# A helical minibinder against a CheW-like domain

The target is a bacterial protein containing a CheW-like domain, and the sequence used here may represent just one domain of it. Its binding site is a largely nonpolar surface assembled from strands, loops and helical segments.

Target sequence: MSEHLENQNGQEAAMQEEPSSAERCLTFESGGLLLFLSTKYVTEIINGHSITHLPLVPPFVKGIINLRGQILPVVDIRVCMDKPEAEYTNKTCIVVLNVDNIPLGIVVDSVRQVMDINLDYVRPIPLKRQQKLLDGMITAEDGSVLMSFDCASLASCRY

Starting binder, 65 residues: MSEEELRELDRLAEEAAHRIIDITFIFRKIAGGEGHTRGAKSMRRNRPAPVRAFMPVIKVALLNN

Here is the predicted structure of the unmutated complex.
């Protein structure tokens, strides 16, 4: 192909430095923490859906929802992190994830935004601040701390 | 409801019940200690109660939507 425009274009020099490890992430609040996870795991976000209680489940399994004919388990990650459960509000959402082809919902206190996070700046959580289900942290430009929800462990964990 | 529809409902509910068990196991493994469940698991291997308890709840949820 005789595509000569790229040889004369300074855009080649500008494109040689790809952003390394930038990842589009959903940010959300749960248990007094500001969290993020990659949107590649997110199917959708539901506001205002009731959860049907299940018997004989651990406290972190809040029940099920029927999403367009599909039954999904719903997990309250606050319980998993040993955080107090708060009453649901009009900001309470279910974030629907697909983890290794297993769909599930997680209850979160609120959803903030989708943003790009440079994973090269994500650091290990100090021992003093360790929390189950979380595997990293990053300080945003406004000084807030975002903690990484460990979707990778969920995706690779097979019984 | 026809017999075929009832069998399909039963099949879908059982599939969902097993997914609930899978997710429960994953979160327990990540969030909880595994060493304490070995003895309890062997004493509970004939415990179909979670699947049986889930089935009517799941079936109602499927029929309501």
């Amino acid at each position: 192909m005789s595509e000569h425009l790229e040889n004369q274009n300074g855009q080649e020099a500008a494109m040689q430095e790809e952003p390394s490890s930038a990842e589009r992430c959903l940010t959300f609040e749960s248990g007094g923490l500001l969290l993020f996870l990659s949107t590649k795991y997110v199917t959708e976000i539901i506001n205002g859906h009731s959860i049907t209680h299940l018997p004989l489940v651990p406290p972190f399994v809040k029940g099920i929802i029927n999403l367009r004919g599909q039954i999904l388990p719903v997990v309250d990650i606050r319980v998993c992190m040993d955080k107090p459960e708060a009453e649901y509000t009009n900001k309470t959402c279910i974030v629907v994830l697909n983890v290794d082809n297993i769909p599930l919902g997680i209850v979160v206190d609120s959803v903030r935004q989708v943003m790009d996070i440079n994973l090269d700046y994500v650091r290990p959580i100090p021992l003093k601040r360790q929390q189950k289900l979380l595997d990293g942290m990053i300080t945003a430009e406004d000084g807030s701390v975002l903690m990484s929800f460990d979707c990778a462990s969920l995706a690779s964990c097979r019984y | 409801m026809s017999e075929e529809e009832l069998r399909e409902l039963d099949r879908l509910a059982e599939e969902a019940a097993h997914r609930i068990i899978d997710i429960t196991f994953i979160f327990r493994k990540i969030a909880g200690g595994e060493g304490h469940t070995r003895g309890a698991k062997s004493m509970r291997r004939n415990r179909p109660a979670p699947v049986r308890a889930f089935m009517p709840v799941i079936k109602v949820a499927l029929l309501n939507n």

The binder's first helix runs from the target's strand residues Ile71 and Pro73 toward Cys80, Leu133 and Leu154. Its second helix covers the target's loop around Leu54 and reaches Asn66.

None of these binders has been made or assayed, and all structures and outcomes are computed. The variants form a ranked series, in which each step is compared with the template, the best design up to that point.

## The strands and the Leu54 loop

Step 1 changes binder alanine 16 to tryptophan and phenylalanine 54 to isoleucine. The alanine touches target Ile71, and the phenylalanine lies against target Leu54 and Val57. The thing to know about this pair is that it greatly weakens the predicted interaction. Trp16 adds target Gln70, but Ile54 falls short of target Val57, and binder Arg19 loses its hydrogen bond to the target backbone. Crowding by tryptophan or loss of the phenyl ring could be responsible; the step cannot separate them.

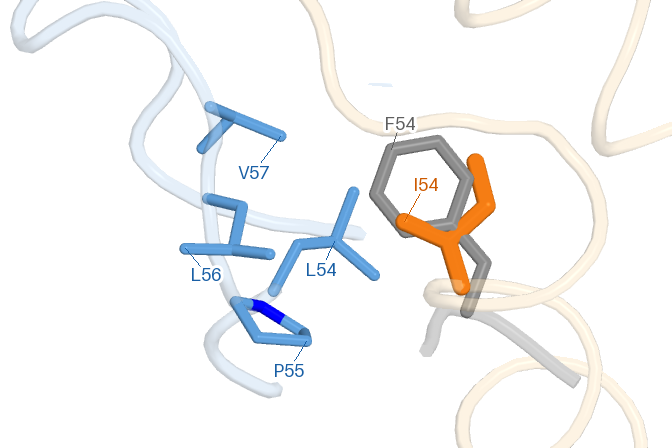
Phenylalanine 54 to isoleucine beside target Leu54 and Val57, with the old side chain gray, the new one orange and target residues blue. Each close-up shows one of several predicted models, with close polar atoms joined by dashes; a bond that most other predictions lack is treated as absent in the text.

Step 2 concerns binder Ala61, whose backbone hydrogen-bonds to target Asn66. It is alanine 61 to valine that is being evaluated, and the result is predicted to bind far more loosely than the template. The pose shifts, and the valine meets target Thr52 and Leu54 without the hydrogen bond. In this template, a branched side chain seems hard to accommodate without moving the binder.

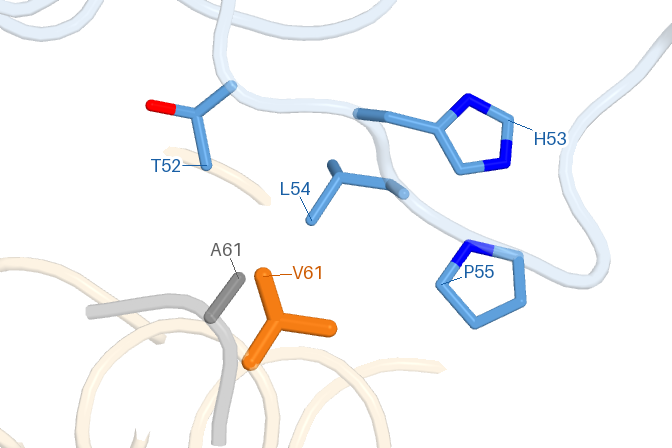
Alanine 61 to valine near target Thr52 and Leu54, with the old binder laid onto the new pose.

Step 3 changes binder arginine 19 to valine. The arginine hydrogen-bonds to the backbone of target Ile71 and rests on target Pro103. Once valine is in the sequence, affinity is expected to be lower. It touches target Pro73 in a shifted pose, where binder Glu15 takes over the bond to Ile71. The long arginine may help hold the first helix in register.

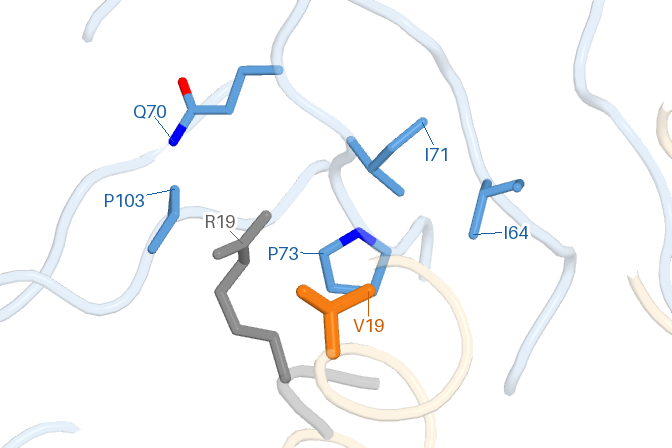
Arginine 19 to valine beside target Ile71, Pro73 and Pro103.

Step 4 changes binder alanine 61 to asparagine, again at the backbone link to target Asn66. The main point about this mutation is that it sharply weakens the modelled interaction. No reliable pose emerges, so there are no contacts to explain the loss, although a larger side chain may again be awkward in this template.

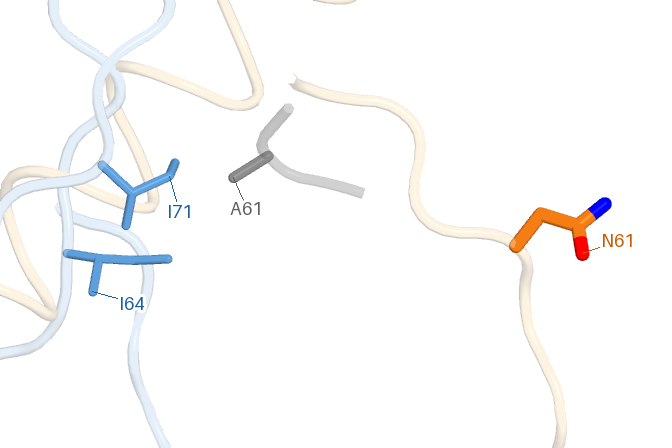
Alanine 61 to asparagine near target Ile64 and Ile71, with the variant laid onto the earlier design's pose.

In step 5, it is binder isoleucine 20 to threonine that is under evaluation, where the isoleucine sits among target Leu54, Ile64 and Pro73. The variant is predicted to be a far looser binder, and it cannot be placed on the target with confidence. A smaller, more polar residue probably gives up hydrophobic packing on which this template depends.

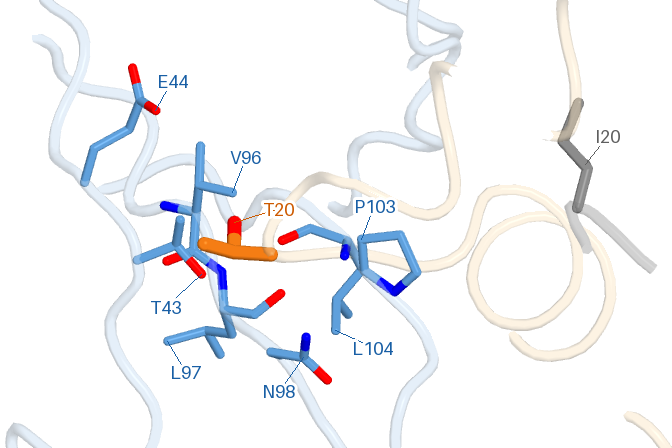
Isoleucine 20 to threonine, with the variant laid onto the earlier design's pose and target residues including Val96, Pro103 and Leu104 drawn.

## The Cys80 patch and the second helix

Step 6 changes binder phenylalanine 25 to leucine and alanine 31 to leucine. The phenylalanine leans on target Tyr159, while the alanine touches target Cys80 and bonds through its backbone to target Lys132. Once both leucines are in place, predicted affinity is higher, and the variant becomes the template. Leu25 makes no consistent contact here, whereas Leu31 reaches target Phe60, Cys80, Lys132 and Leu133. Filling this patch plausibly explains the gain, though neither mutation is tried alone. The gain comes despite the loss of binder Arg19's hydrogen bond.

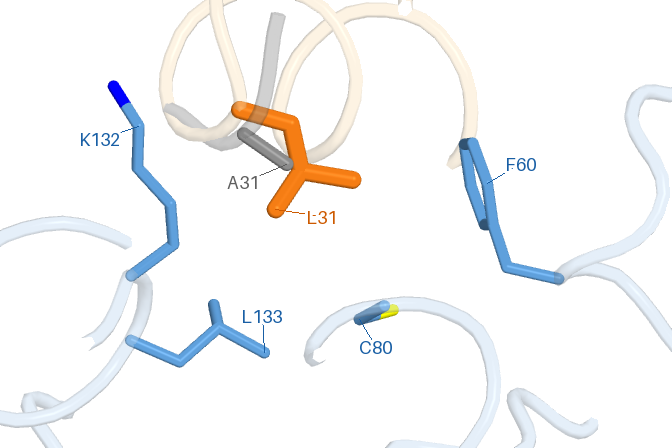
Alanine 31 to leucine among target Phe60, Cys80, Lys132 and Leu133.

Step 7 applies alanine 61 to valine to the new template, whose alanine still bonds to target Asn66. The thing to know is that it leaves the predicted interaction about as it was, and it is not retained. Val61 keeps the backbone bond and touches target Thr52, Ile64, Asn66 and Ile71. Firmer anchoring elsewhere may let the binder absorb a mutation that displaces it in step 2.

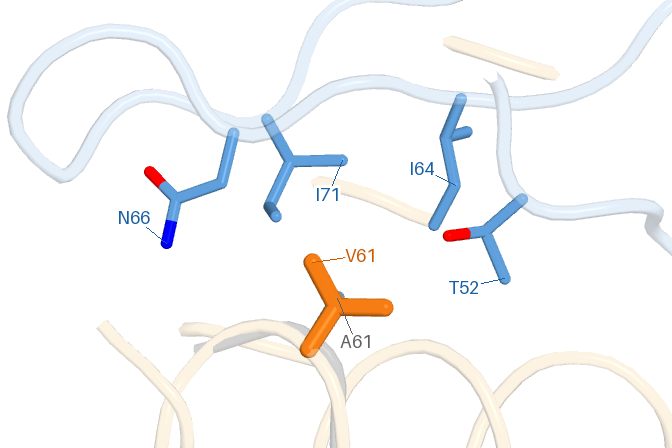
Alanine 61 to valine beside target Thr52, Ile64, Asn66 and Ile71.

Step 8 turns to binder Pro50, which only grazes target Leu56. It is proline 50 to isoleucine that is being evaluated, and the result, predicted to bind far more tightly, becomes the template. Ile50 settles against Leu56, and binder Thr24 and His36 both gain contact with target Phe60. Better nonpolar coverage is one likely reason. Replacing proline also restores a backbone NH group, which may steady the second helix.

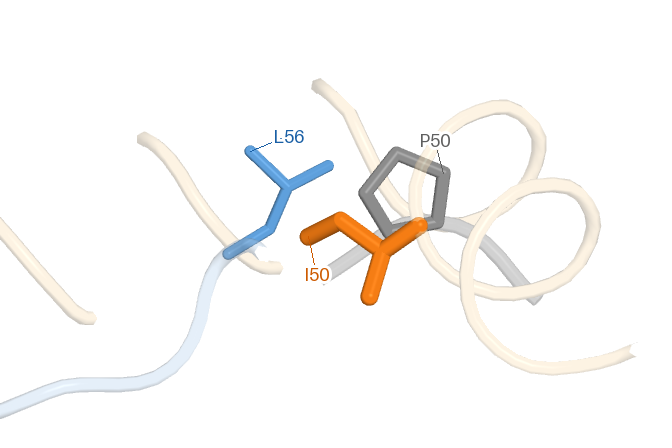
Proline 50 to isoleucine beside target Leu56.

## The margins of the site

Step 9 changes binder alanine 16 to arginine and isoleucine 30 to tyrosine. The alanine touches target Ile71, and the isoleucine meets target Ser153, Leu154 and Cys157. With both mutations present, computed affinity is lower. Arg16 stays on Ile71, while Tyr30 keeps the old partners and adds hydrogen bonds to the backbones of target Leu133 and Asp150. Binder Ile58, however, loses Ile71. The new bonds may not repay the cost of burying polar groups, but the contacts do not settle which mutation hurts.

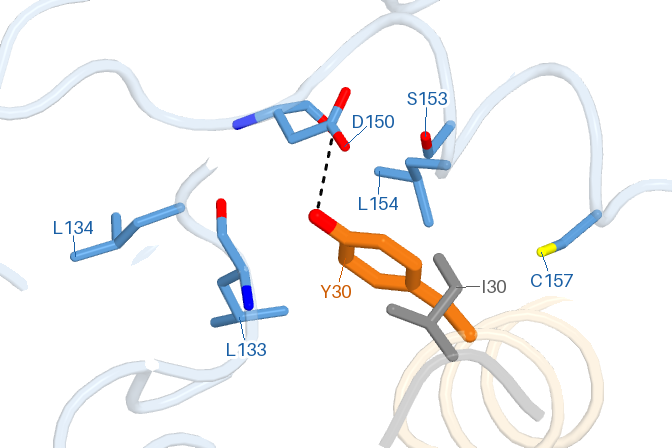
Isoleucine 30 to tyrosine among target Leu133, Asp150, Ser153, Leu154 and Cys157.

Step 10 changes binder leucine 62 to tyrosine, at a contact with target Ile71. What matters about this mutation is that it leaves the modelled interaction essentially alone, so leucine stays. The tyrosine touches the same residue, and its ring and hydroxyl apparently find nothing further to engage.

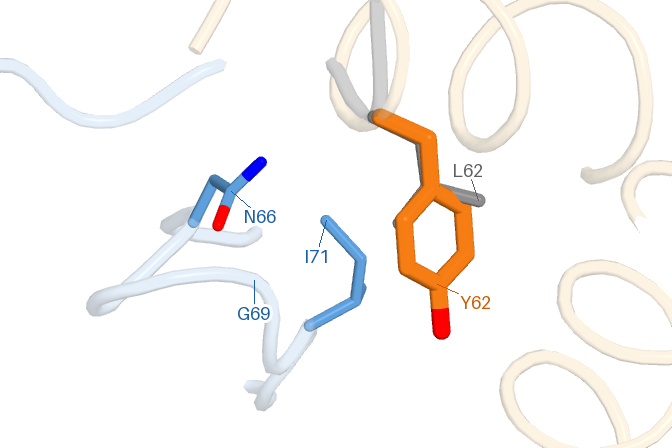
Leucine 62 to tyrosine near target Asn66, Gly69 and Ile71.

Step 11 evaluates binder arginine 44 to asparagine together with alanine 61 to serine. The arginine has no lasting contact with the target, and the alanine bonds to target Asn66. The resulting binder is predicted to be about as tight as the template, which is kept. Asn44 is likewise unengaged, and Ser61 preserves the bond, as is plausible for a small residue interacting through its backbone.

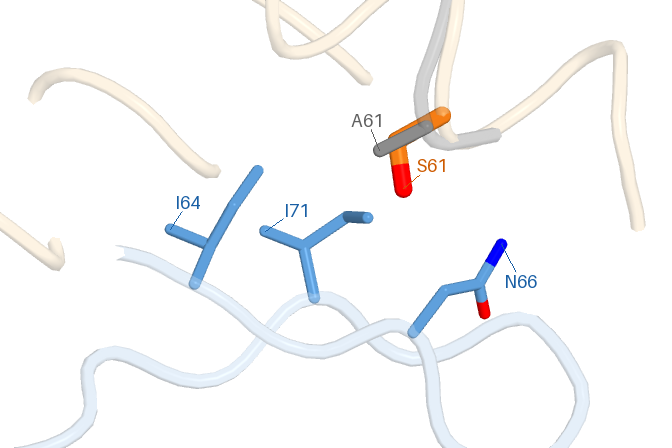
Alanine 61 to serine near target Ile64, Asn66 and Ile71.

Step 12 changes binder alanine 53 to tryptophan, where the alanine touches target Leu56. Once tryptophan is in the sequence, expected affinity is about unchanged, and the template stands. The large ring also meets only Leu56, which suggests that little of its extra surface is buried.

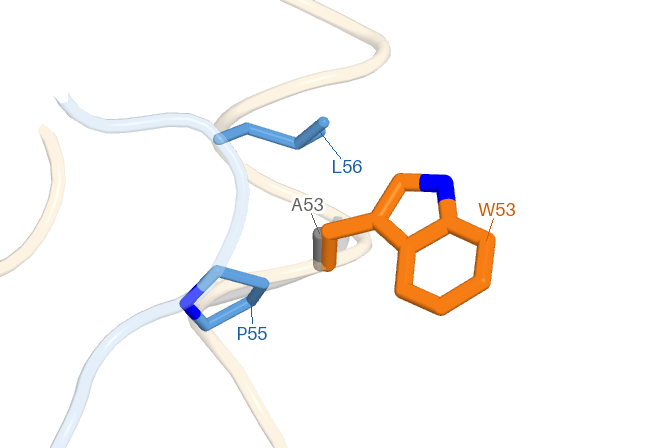
Alanine 53 to tryptophan beside target Pro55 and Leu56.

## The face of the first helix

Step 13 changes binder alanine 16 to leucine and leucine 31 to glutamate. Ala16 touches target Ile71, and Leu31 fills the patch of target Phe60, Cys80, Lys132 and Leu133. The thing to know about this pair is that it greatly weakens the predicted interaction. Leu16 retains Ile71, but Glu31 loses Cys80 and Leu133 and lies near target Asp82. Lost packing and repulsion between like charges probably outweigh a regained backbone bond to Lys132, although Leu16 may contribute to the decline.

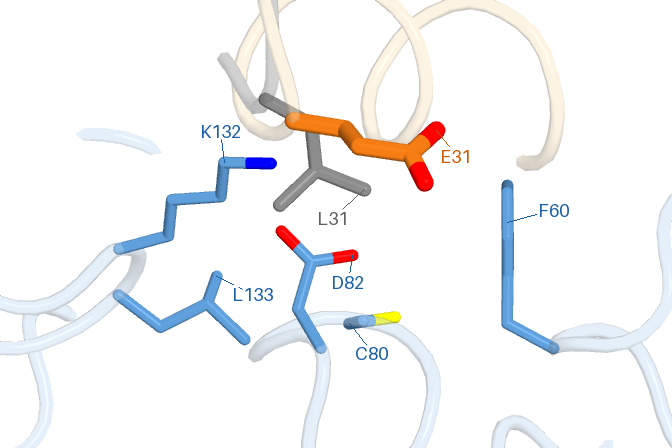
Leucine 31 to glutamate among target Phe60, Cys80, Asp82, Lys132 and Leu133.

In step 14, it is binder arginine 28 to leucine that is assessed, where the arginine lies along target Pro58 and Phe60. The variant is modelled as binding about as tightly as the template and is not adopted. Leucine keeps both partners, though binder His36 loses Phe60. The contact seems to rely on hydrocarbon surface, which either side chain supplies.

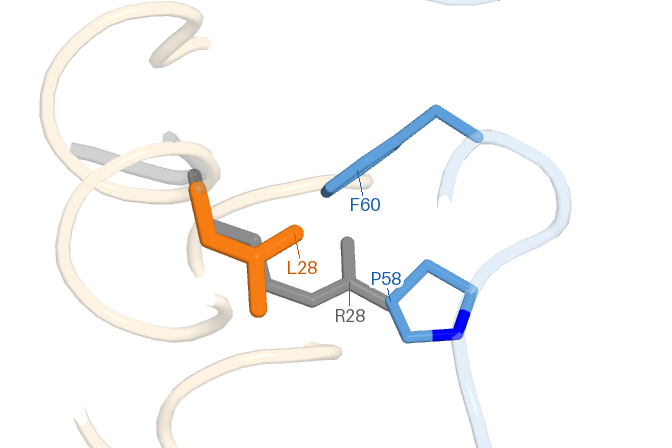
Arginine 28 to leucine beside target Pro58 and Phe60.

Step 15 combines binder isoleucine 20 to threonine with proline 56 to lysine. The isoleucine touches target Leu54, Ile64 and Pro73, and the proline has no regular target partner. Once both are replaced, predicted affinity is about the same, and neither mutation is carried forward. Thr20 retains only Pro73, and Lys56 remains unengaged. The contrast with step 5 may reflect a sturdier template, or compensation from removing a helical proline.

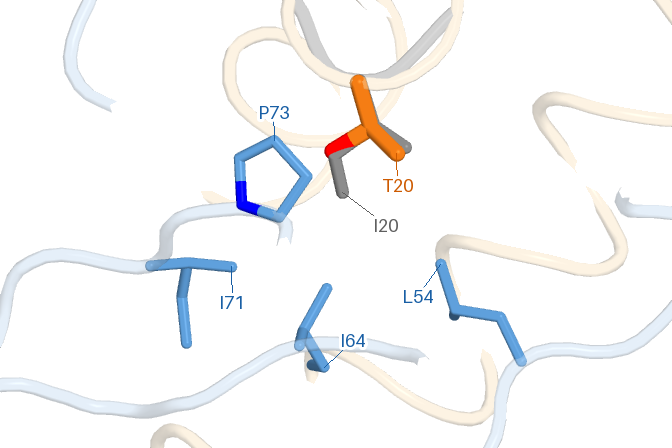
Isoleucine 20 to threonine among target Leu54, Ile64, Ile71 and Pro73.

Step 16 changes binder threonine 24 to isoleucine and histidine 36 to glutamate. The threonine touches target Pro58, Phe60 and Val61, and the histidine also meets Phe60. The point to note is that the pair leaves the computed interaction much as it was, so the template holds. Ile24 trades Phe60 for target Val57, while Glu36 only brushes Phe60. Small gains and losses may cancel.

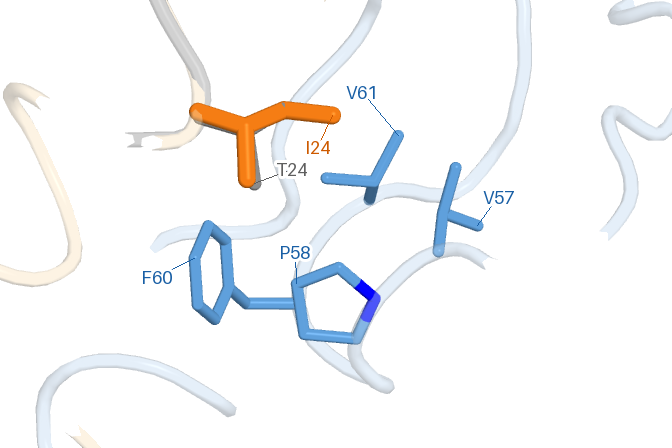
Threonine 24 to isoleucine among target Val57, Pro58, Phe60 and Val61.

## The whole interface

The best design is the one from step 8, carrying phenylalanine 25 to leucine, alanine 31 to leucine and proline 50 to isoleucine. It ranks far above the start and has a confidently predicted interface, in which binder Leu25 does reach target Tyr159.

Final binder: MSEEELRELDRLAEEAAHRIIDITLIFRKILGGEGHTRGAKSMRRNRPAIVRAFMPVIKVALLNN

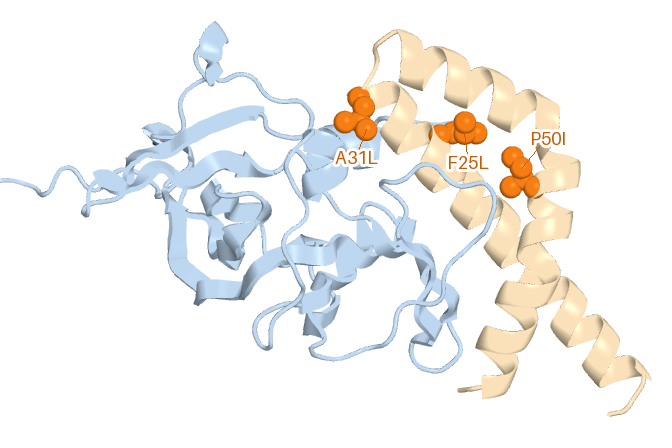
The final complex, with the target pale blue, the binder pale orange and the side chains that differ from the start as orange spheres.

The predictions favor a continuous hydrophobic face on the binder's first helix. Ile20 and Ile23 cover the target's strands, Ile26 and Ile30 meet target Leu154 and Cys157, and the aromatic Phe27 reaches from target Phe60 to Leu154. Binder positions 23, 26 and 27 are never varied, so their importance is inferred from contacts alone. The improved designs add aliphatic bulk at binder position 31, against the target's Cys80 patch, and at position 50, against target Leu56. The second helix also retains Phe54 on the target's loop and a small residue at 61, whose backbone bonds to target Asn66.

The predictions disfavor variants with glutamate at binder position 31, tyrosine at 30, isoleucine at 54 or a large residue at 16, though each appears only in a paired mutation. Shortening binder Arg19 to valine is unfavorable in the starting design, and larger rings at binder positions 53 and 62 bring no clear benefit. Tolerance at binder positions 20 and 61 depends on the surrounding sequence, so isoleucine and alanine are the safer choices there until the rest of the interface is well packed.